# Redesigning a minibinder against a Fido domain

The target was a Fido domain-containing protein from the DPANN group, and the sequence shown may cover just one domain of it: MLEKNEVIKMKKNGIIILDKEEIIETNKIFNSGKLINESLDFLEAKIKAKKLRKDIKESIAAIACIYWNEIIINHPFIDGNKRTSVEVMLNFLHSNNFRIKCEMNSLIYMSLKIANKDIPQEKLIAWVLEKLEARK

The starting design was a 68-residue minibinder: MKKKEKITEKQLEEAKKIIKDFMERNPELREKGVTDRDIGQLLLKIIDDGILEKEIIEEELKKIAEKN

Co-folded model of the target and the binder:
């Protein structure tokens, strides 16, 4: 439980949402954190407007895929966008007490499919949902 | 025309083969601490940066080993 540094996490119907600054800090692990467009603002708006399903796992999988897909496709940073997308998606899952049960190679391959627009969003969500586990 | 290199699945498989062959010829890299996680991060960097040159990929592996 983080709470210690008084950072109030944004929530959407009980789901913890990673804000723009957290995404920028994640990119700084891999690159500069410097933005080249406004797509992170649209990403936040898209998540806030997302209609949630009654099954929290389905909603978590869908939002995780928004982070993953939108960062790769819209390329908000100078560099490191694919590494950032994966890490942001994983951080989002972790913050909500979920993890994805798959090998890193699977994440790499799926990231390439996203970048090449070779996977429909609904199939990406189903893939994540199938591998999604609650953390204890 | 200045396009960013778009990595295909075939090119990613080629990069994986380059890494596999290099690691097999240089087993000391594993002893120096190069892990499967490190290789995964390199593959994501390859996709991000469009790195297709064998020598550059091999140099990145050596850099990973030297940080240990």

The site spanned two main stretches of the target. One ran from the loop residues D79 and G80 into a helix bearing N81, K82, R83, V86, E87 and L90, with F30 nearby. The other was a helical face bearing M104, N105, I108, Y109, S111, L112, K113 and N116. The binder approached with its N-terminal loop, helix 1 and helix 3.

All structures and changes in binding described here came from computation, and none was measured in a laboratory. At each step, a script made one replacement in the running best, and the variant was compared with that design.

## The N-terminal loop and the two contacting helices

The first step was K4->T, in the binder's N-terminal loop, where the lysine had no lasting contact with the target. The calculation was indifferent to it. Threonine made no steady contact either, so the position probably lay outside the interface.

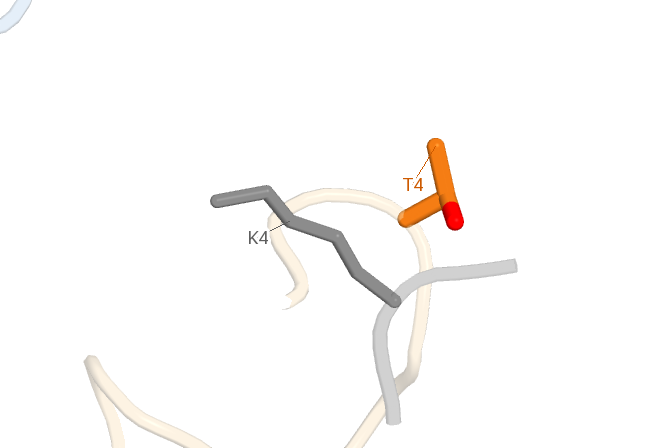
K4->T, with the old binder overlaid on the new pose and no target residue near enough to draw; close-ups show the old side chain in gray, the new one in orange and target residues in blue. Throughout, dashed lines are the polar contacts of just the one model drawn; the text follows the consensus of the predictions, so the two can differ.

Next came L12->E in helix 1, where the leucine rested against the target's I108, Y109 and L112. This variant was a poorer predicted binder, and it could not be placed reliably on the target. Those neighbors form a largely nonpolar patch, where a carboxylate would probably give up its water without finding a partner in return.

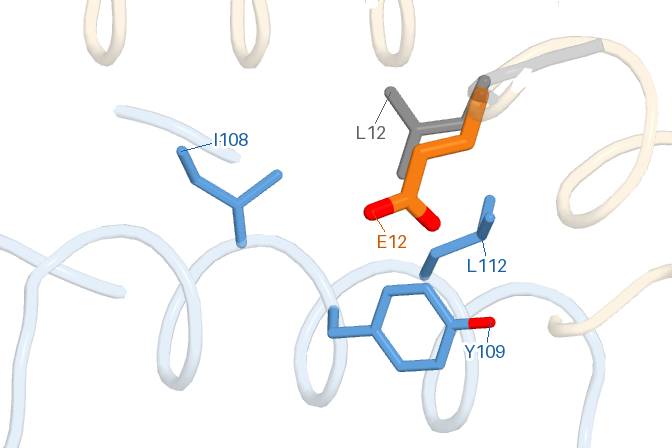
L12->E, overlaid on the earlier design's pose, with the target's I108, Y109 and L112.

In helix 3, K45->H replaced a lysine that lay against the target's R83. Predicted binding was essentially unchanged. Histidine leaned on R83 as well, which suggested that this contact did not require a long, positively charged side chain.

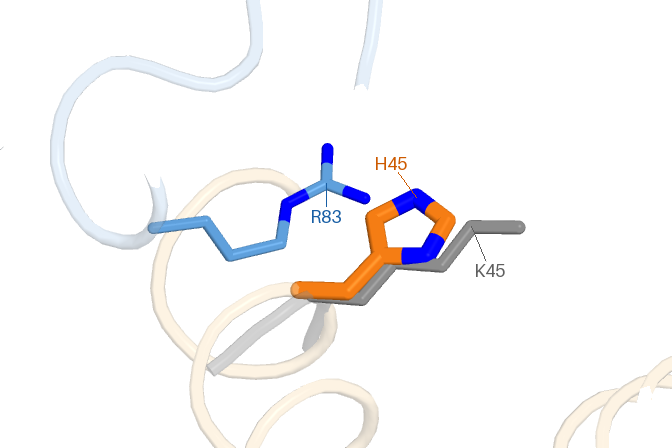
K45->H beside the target's R83.

L12->Q put a neutral amide in place of the leucine that touched the target's I108, Y109 and L112. The calculation disfavored it and yielded no dependable pose. Since glutamine carries no charge, glutamate's charge was unlikely to be the whole explanation at this position. Both side chains brought polar ends to a surface that seemed to prefer hydrocarbon.

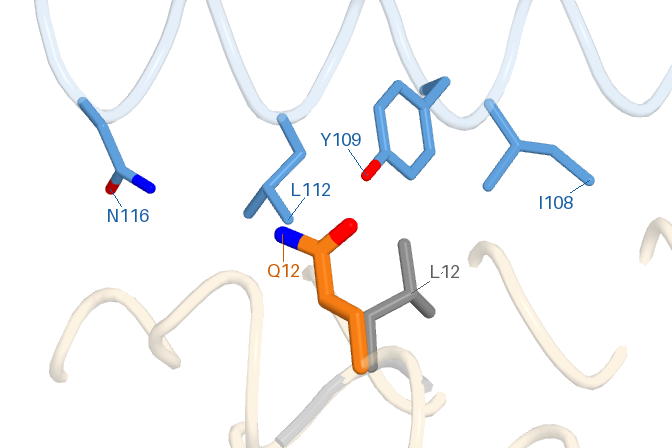
L12->Q, overlaid on the earlier design's pose, with the target's I108, Y109, L112 and N116.

E9->D shortened an acidic side chain in helix 1. The glutamate had packed against the target's Y109 and L112 and formed a salt bridge with K113, while sitting near the like-charged D118. The replacement was computed to be unfavorable, and the binder's placement became uncertain. Aspartate keeps the charge but has less reach and is less at home in a helix, and either difference may have mattered.

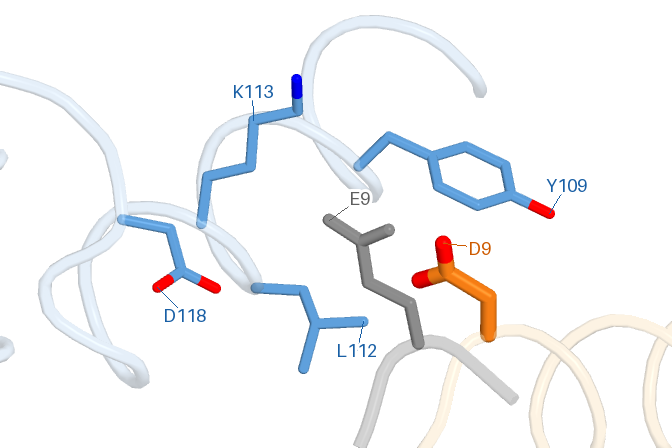
E9->D with the target's Y109, L112, K113 and D118.

D48->Y altered a closely engaged residue in helix 3. Although near the target's acidic D79, the aspartate touched G80 and K82, hydrogen-bonded to the backbone of N81, K82 and R83, and formed salt bridges with K82 and R83. The variant was a poorer predicted binder, with no trustworthy pose. Backbone NH groups at the start of a helix often cradle a small anion, and a bulky, neutral ring probably could not fill that role.

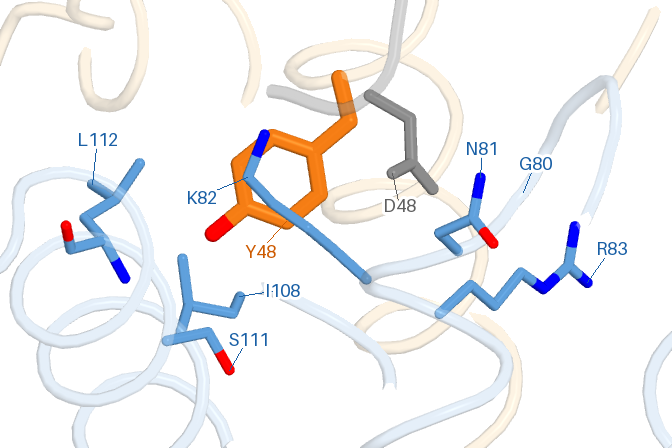
D48->Y with the target's G80, N81, K82, R83, I108, S111 and L112.

With L12->F, an aromatic ring replaced the binder's leucine against the target's I108, Y109 and L112. This was disfavored by the calculation, which left the pose unresolved. Phenylalanine is strongly hydrophobic, so the patch appeared to select for shape too. A broad, rigid ring may not have fitted the space that leucine occupied.

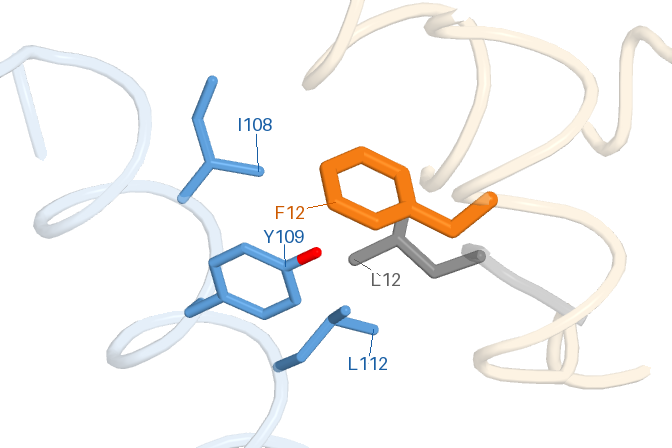
L12->F with the target's I108, Y109 and L112.

## Helix 3 and the surface around the target's R83

K45->N exchanged the binder lysine lying along the target's R83 for a short amide. The calculation neither favored nor disfavored it. Asparagine kept the contact and added a hydrogen bond to R83. An exposed hydrogen bond often just replaces one made to water, which could explain why this one brought no predicted gain.

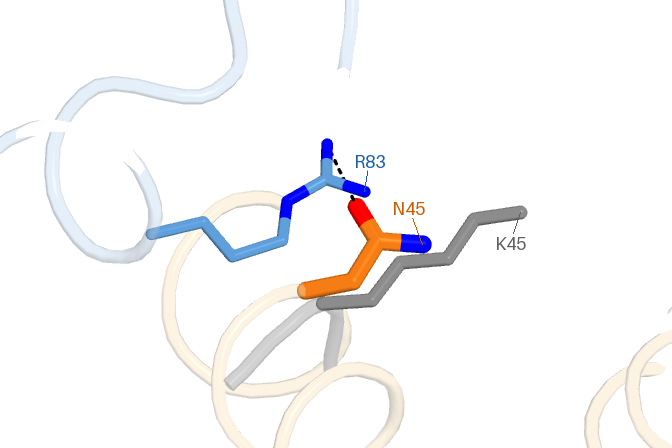
K45->N beside the target's R83.

The neighboring binder position received L44->D, removing a leucine that nestled against the target's R83, V86 and I108. The change was computed to be unfavorable, and no convincing complex emerged. Despite the positive R83 nearby, a short acid was probably a poor substitute for a nonpolar side chain that reached V86 and I108.

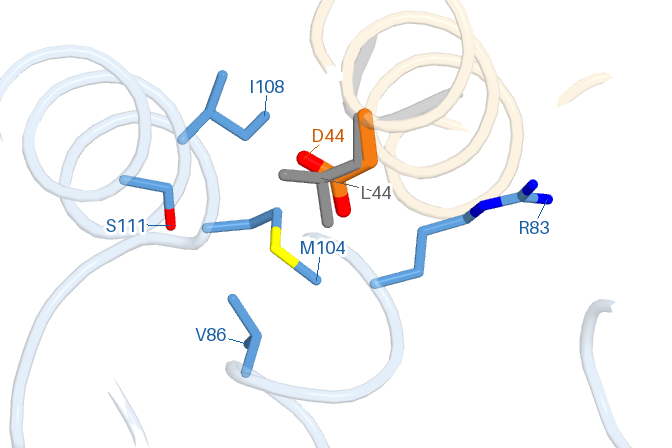
L44->D, overlaid on the earlier design's pose, with the target's R83, V86, M104, I108 and S111.

L44->A trimmed the same leucine, with its contacts to the target's R83, V86 and I108, down to a methyl group. This too gave a poorer predicted binder whose position was uncertain. Alanine is uncharged and suits a helix well, so the simplest reading of both replacements was that the interface needed leucine's nonpolar bulk.

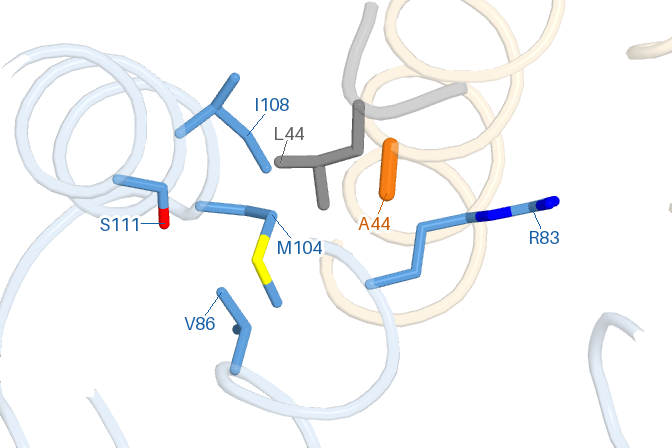
L44->A with the target's R83, V86, M104, I108 and S111.

One helical turn earlier, Q41->Y replaced a glutamine that only grazed the target's F30, R83 and M104. The calculation favored the variant, which became the running best. Tyrosine packed against those residues and hydrogen-bonded to the target's E87. Elsewhere, the binder's L44 gained contact with K82, while its E9 lost the salt bridge to K113. The ring probably filled underused space while its hydroxyl found a polar partner.

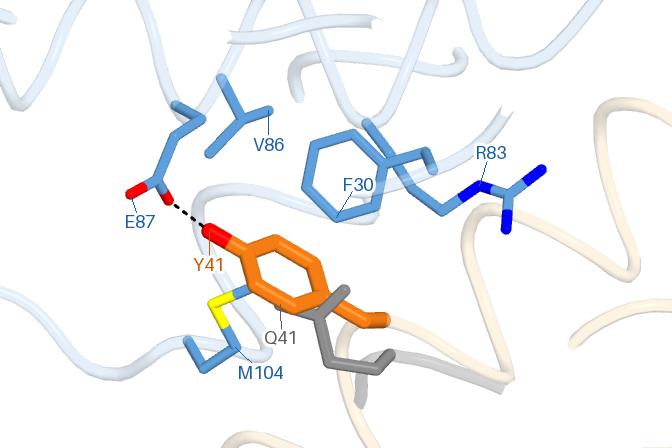
Q41->Y with the target's F30, R83, V86, E87 and M104.

## Helix 1 and the face around the target's Y109

In the design now carrying Y41, K16->M replaced a helix 1 lysine that hydrogen-bonded to the target's N105 and touched Y109. The result was a better predicted binder, and M16 was carried forward with Y41. Methionine packed against N105, I108 and Y109, while the binder's E9 recovered its salt bridge to K113 and lost contact with Y109. A flexible, nonpolar side chain probably extended the hydrophobic contact around L12 enough to outweigh the lost hydrogen bond.

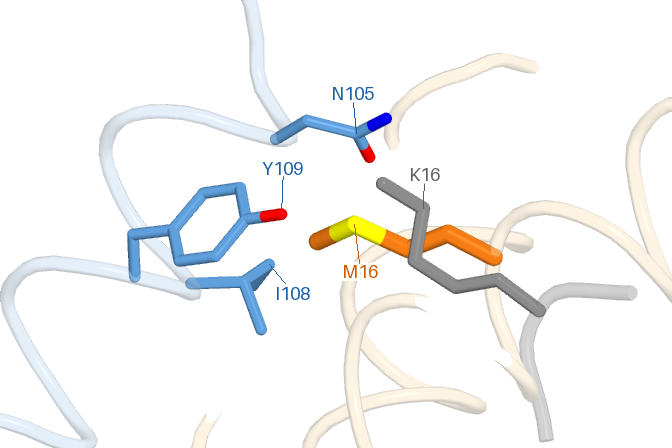
K16->M with the target's N105, I108 and Y109.

L12->T then placed a small, branched residue where leucine still touched the target's I108, Y109 and L112. It was computed to be unfavorable. Threonine reached only L112, and other contacts disappeared too: the binder's E9 lost its salt bridge to K113, M16 left I108, and L44 left V86. Leucine's size and shape thus seemed to help seat both helices.

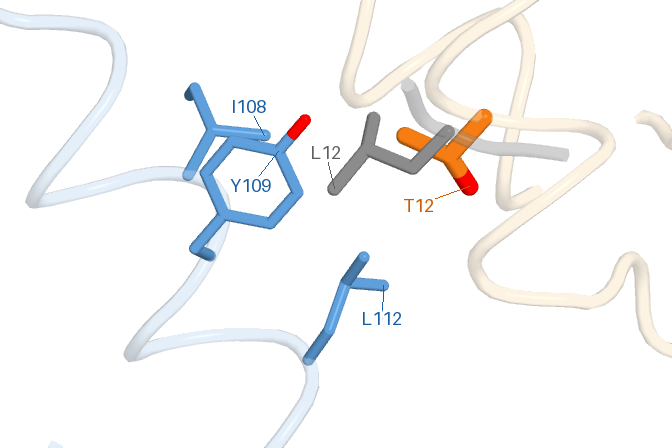
L12->T with the target's I108, Y109 and L112.

## Around the target's D79 and K113

K4->R changed the binder's loop lysine, which still had no regular partner on the target. Predicted binding stayed about level. Arginine found no persistent contact either, even with the target's acidic D79 in the vicinity. As with threonine, the side chain here appeared to matter little.

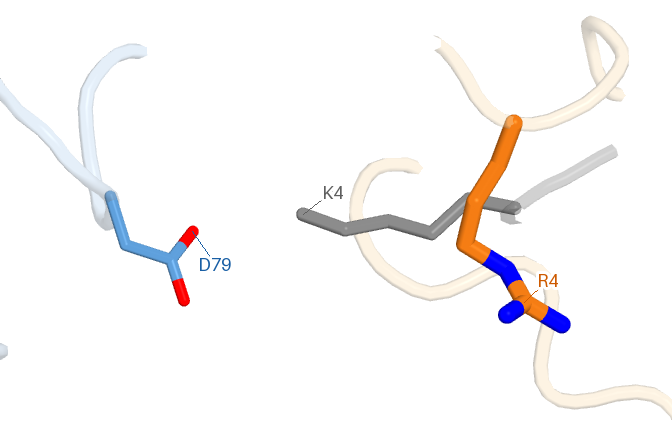
K4->R with the target's D79.

D48->W replaced the binder aspartate that, in the running best, packed against the target's K82 and formed salt bridges with K82 and R83, close to D79. The calculation strongly disfavored it and offered no credible pose. Like tyrosine, tryptophan removed the negative charge and added much bulk, so these variants could not show which change was more costly.

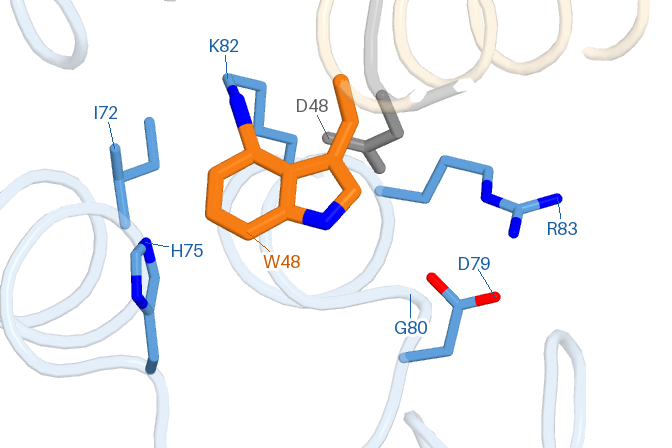
D48->W with the target's I72, H75, D79, G80, K82 and R83.

E9->Q neutralized the binder glutamate that now touched the target's L112, paired with K113 and lay near D118. It made no appreciable difference to the calculation. Glutamine packed against Y109 and had no salt bridge, though relief from repulsion by D118 may have offset that loss. Together with E9->D, this hinted that length mattered more than charge, although the two were tested in different designs.

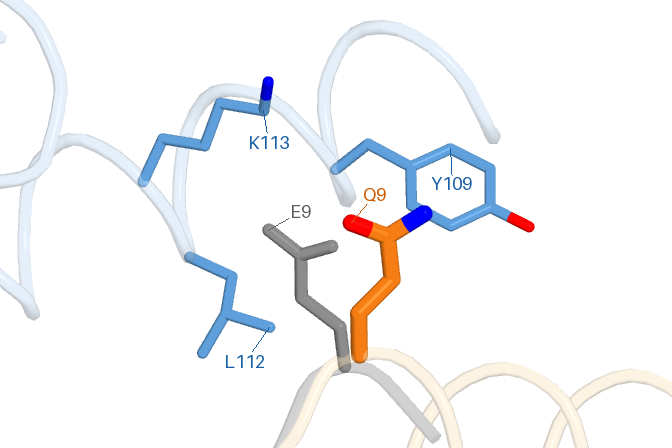
E9->Q with the target's Y109, L112 and K113.

## The middle of helix 3

Y41->I replaced the binder tyrosine that packed against the target's F30, R83, V86, E87 and M104 and hydrogen-bonded to E87. Isoleucine made for a poorer predicted binder. It retained contact only with F30 and R83, and the hydrogen bond was gone. Tyrosine's advantage over both glutamine and isoleucine probably came from its long, broad ring, its hydroxyl, or the two together.

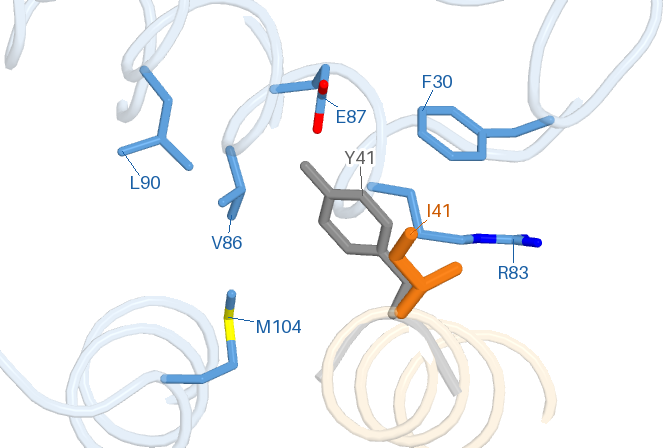
Y41->I with the target's F30, R83, V86, E87, L90 and M104.

I46->L swapped one isomer for another at a binder position with no sustained target contact. The replacement was favored by the calculation and joined the running best. Leucine did not engage the target either, but contact with the target's L112 was gained by the binder's I7 and lost by I47. These contacts did not explain the gain. Leucine's greater helix propensity or altered packing within the binder may have contributed.

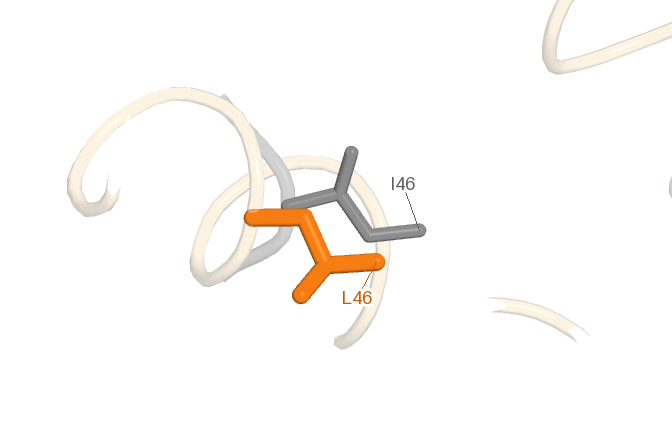
I46->L, with no target residue near enough to draw.

## What the target asks of a binder

The best design overall carried K16->M/Q41->Y/I46->L. It was a far better predicted binder than the starting design, and its interface was modelled with confidence.

Its sequence was: MKKKEKITEKQLEEAMKIIKDFMERNPELREKGVTDRDIGYLLLKLIDDGILEKEIIEEELKKIAEKN

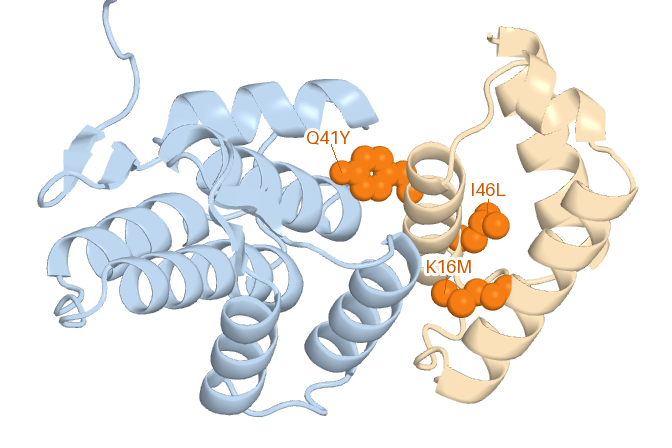
The whole final complex, with the target in pale blue, the binder in pale orange and the side chains that differ from the start as orange spheres.

The predictions favored a nonpolar core centered on the target's I108. That meant leucine at binder position 12 against I108, Y109 and L112, methionine at 16 against N105, I108 and Y109, and leucine at 44 between R83 and I108. Beside this core, they favored tyrosine at 41, covering F30, R83, V86 and M104 and hydrogen-bonding to E87, and a small, acidic aspartate at 48 next to K82. Leucine was preferred to isoleucine at 46, apparently for indirect reasons.

The binder's edges were more forgiving. Positions 4 and 45 tolerated the replacements tried, and position 9 accepted glutamate or glutamine. The final model also showed a backbone hydrogen bond from the binder's I7 to the target's N116 and a salt bridge from the binder's R37 to the target's E87, but no step tested either.

The calculations argued against polar, smaller or aromatic residues at binder position 12, a small or acidic residue at 44, large aromatics at 48, aspartate at 9, and giving up the tyrosine at 41.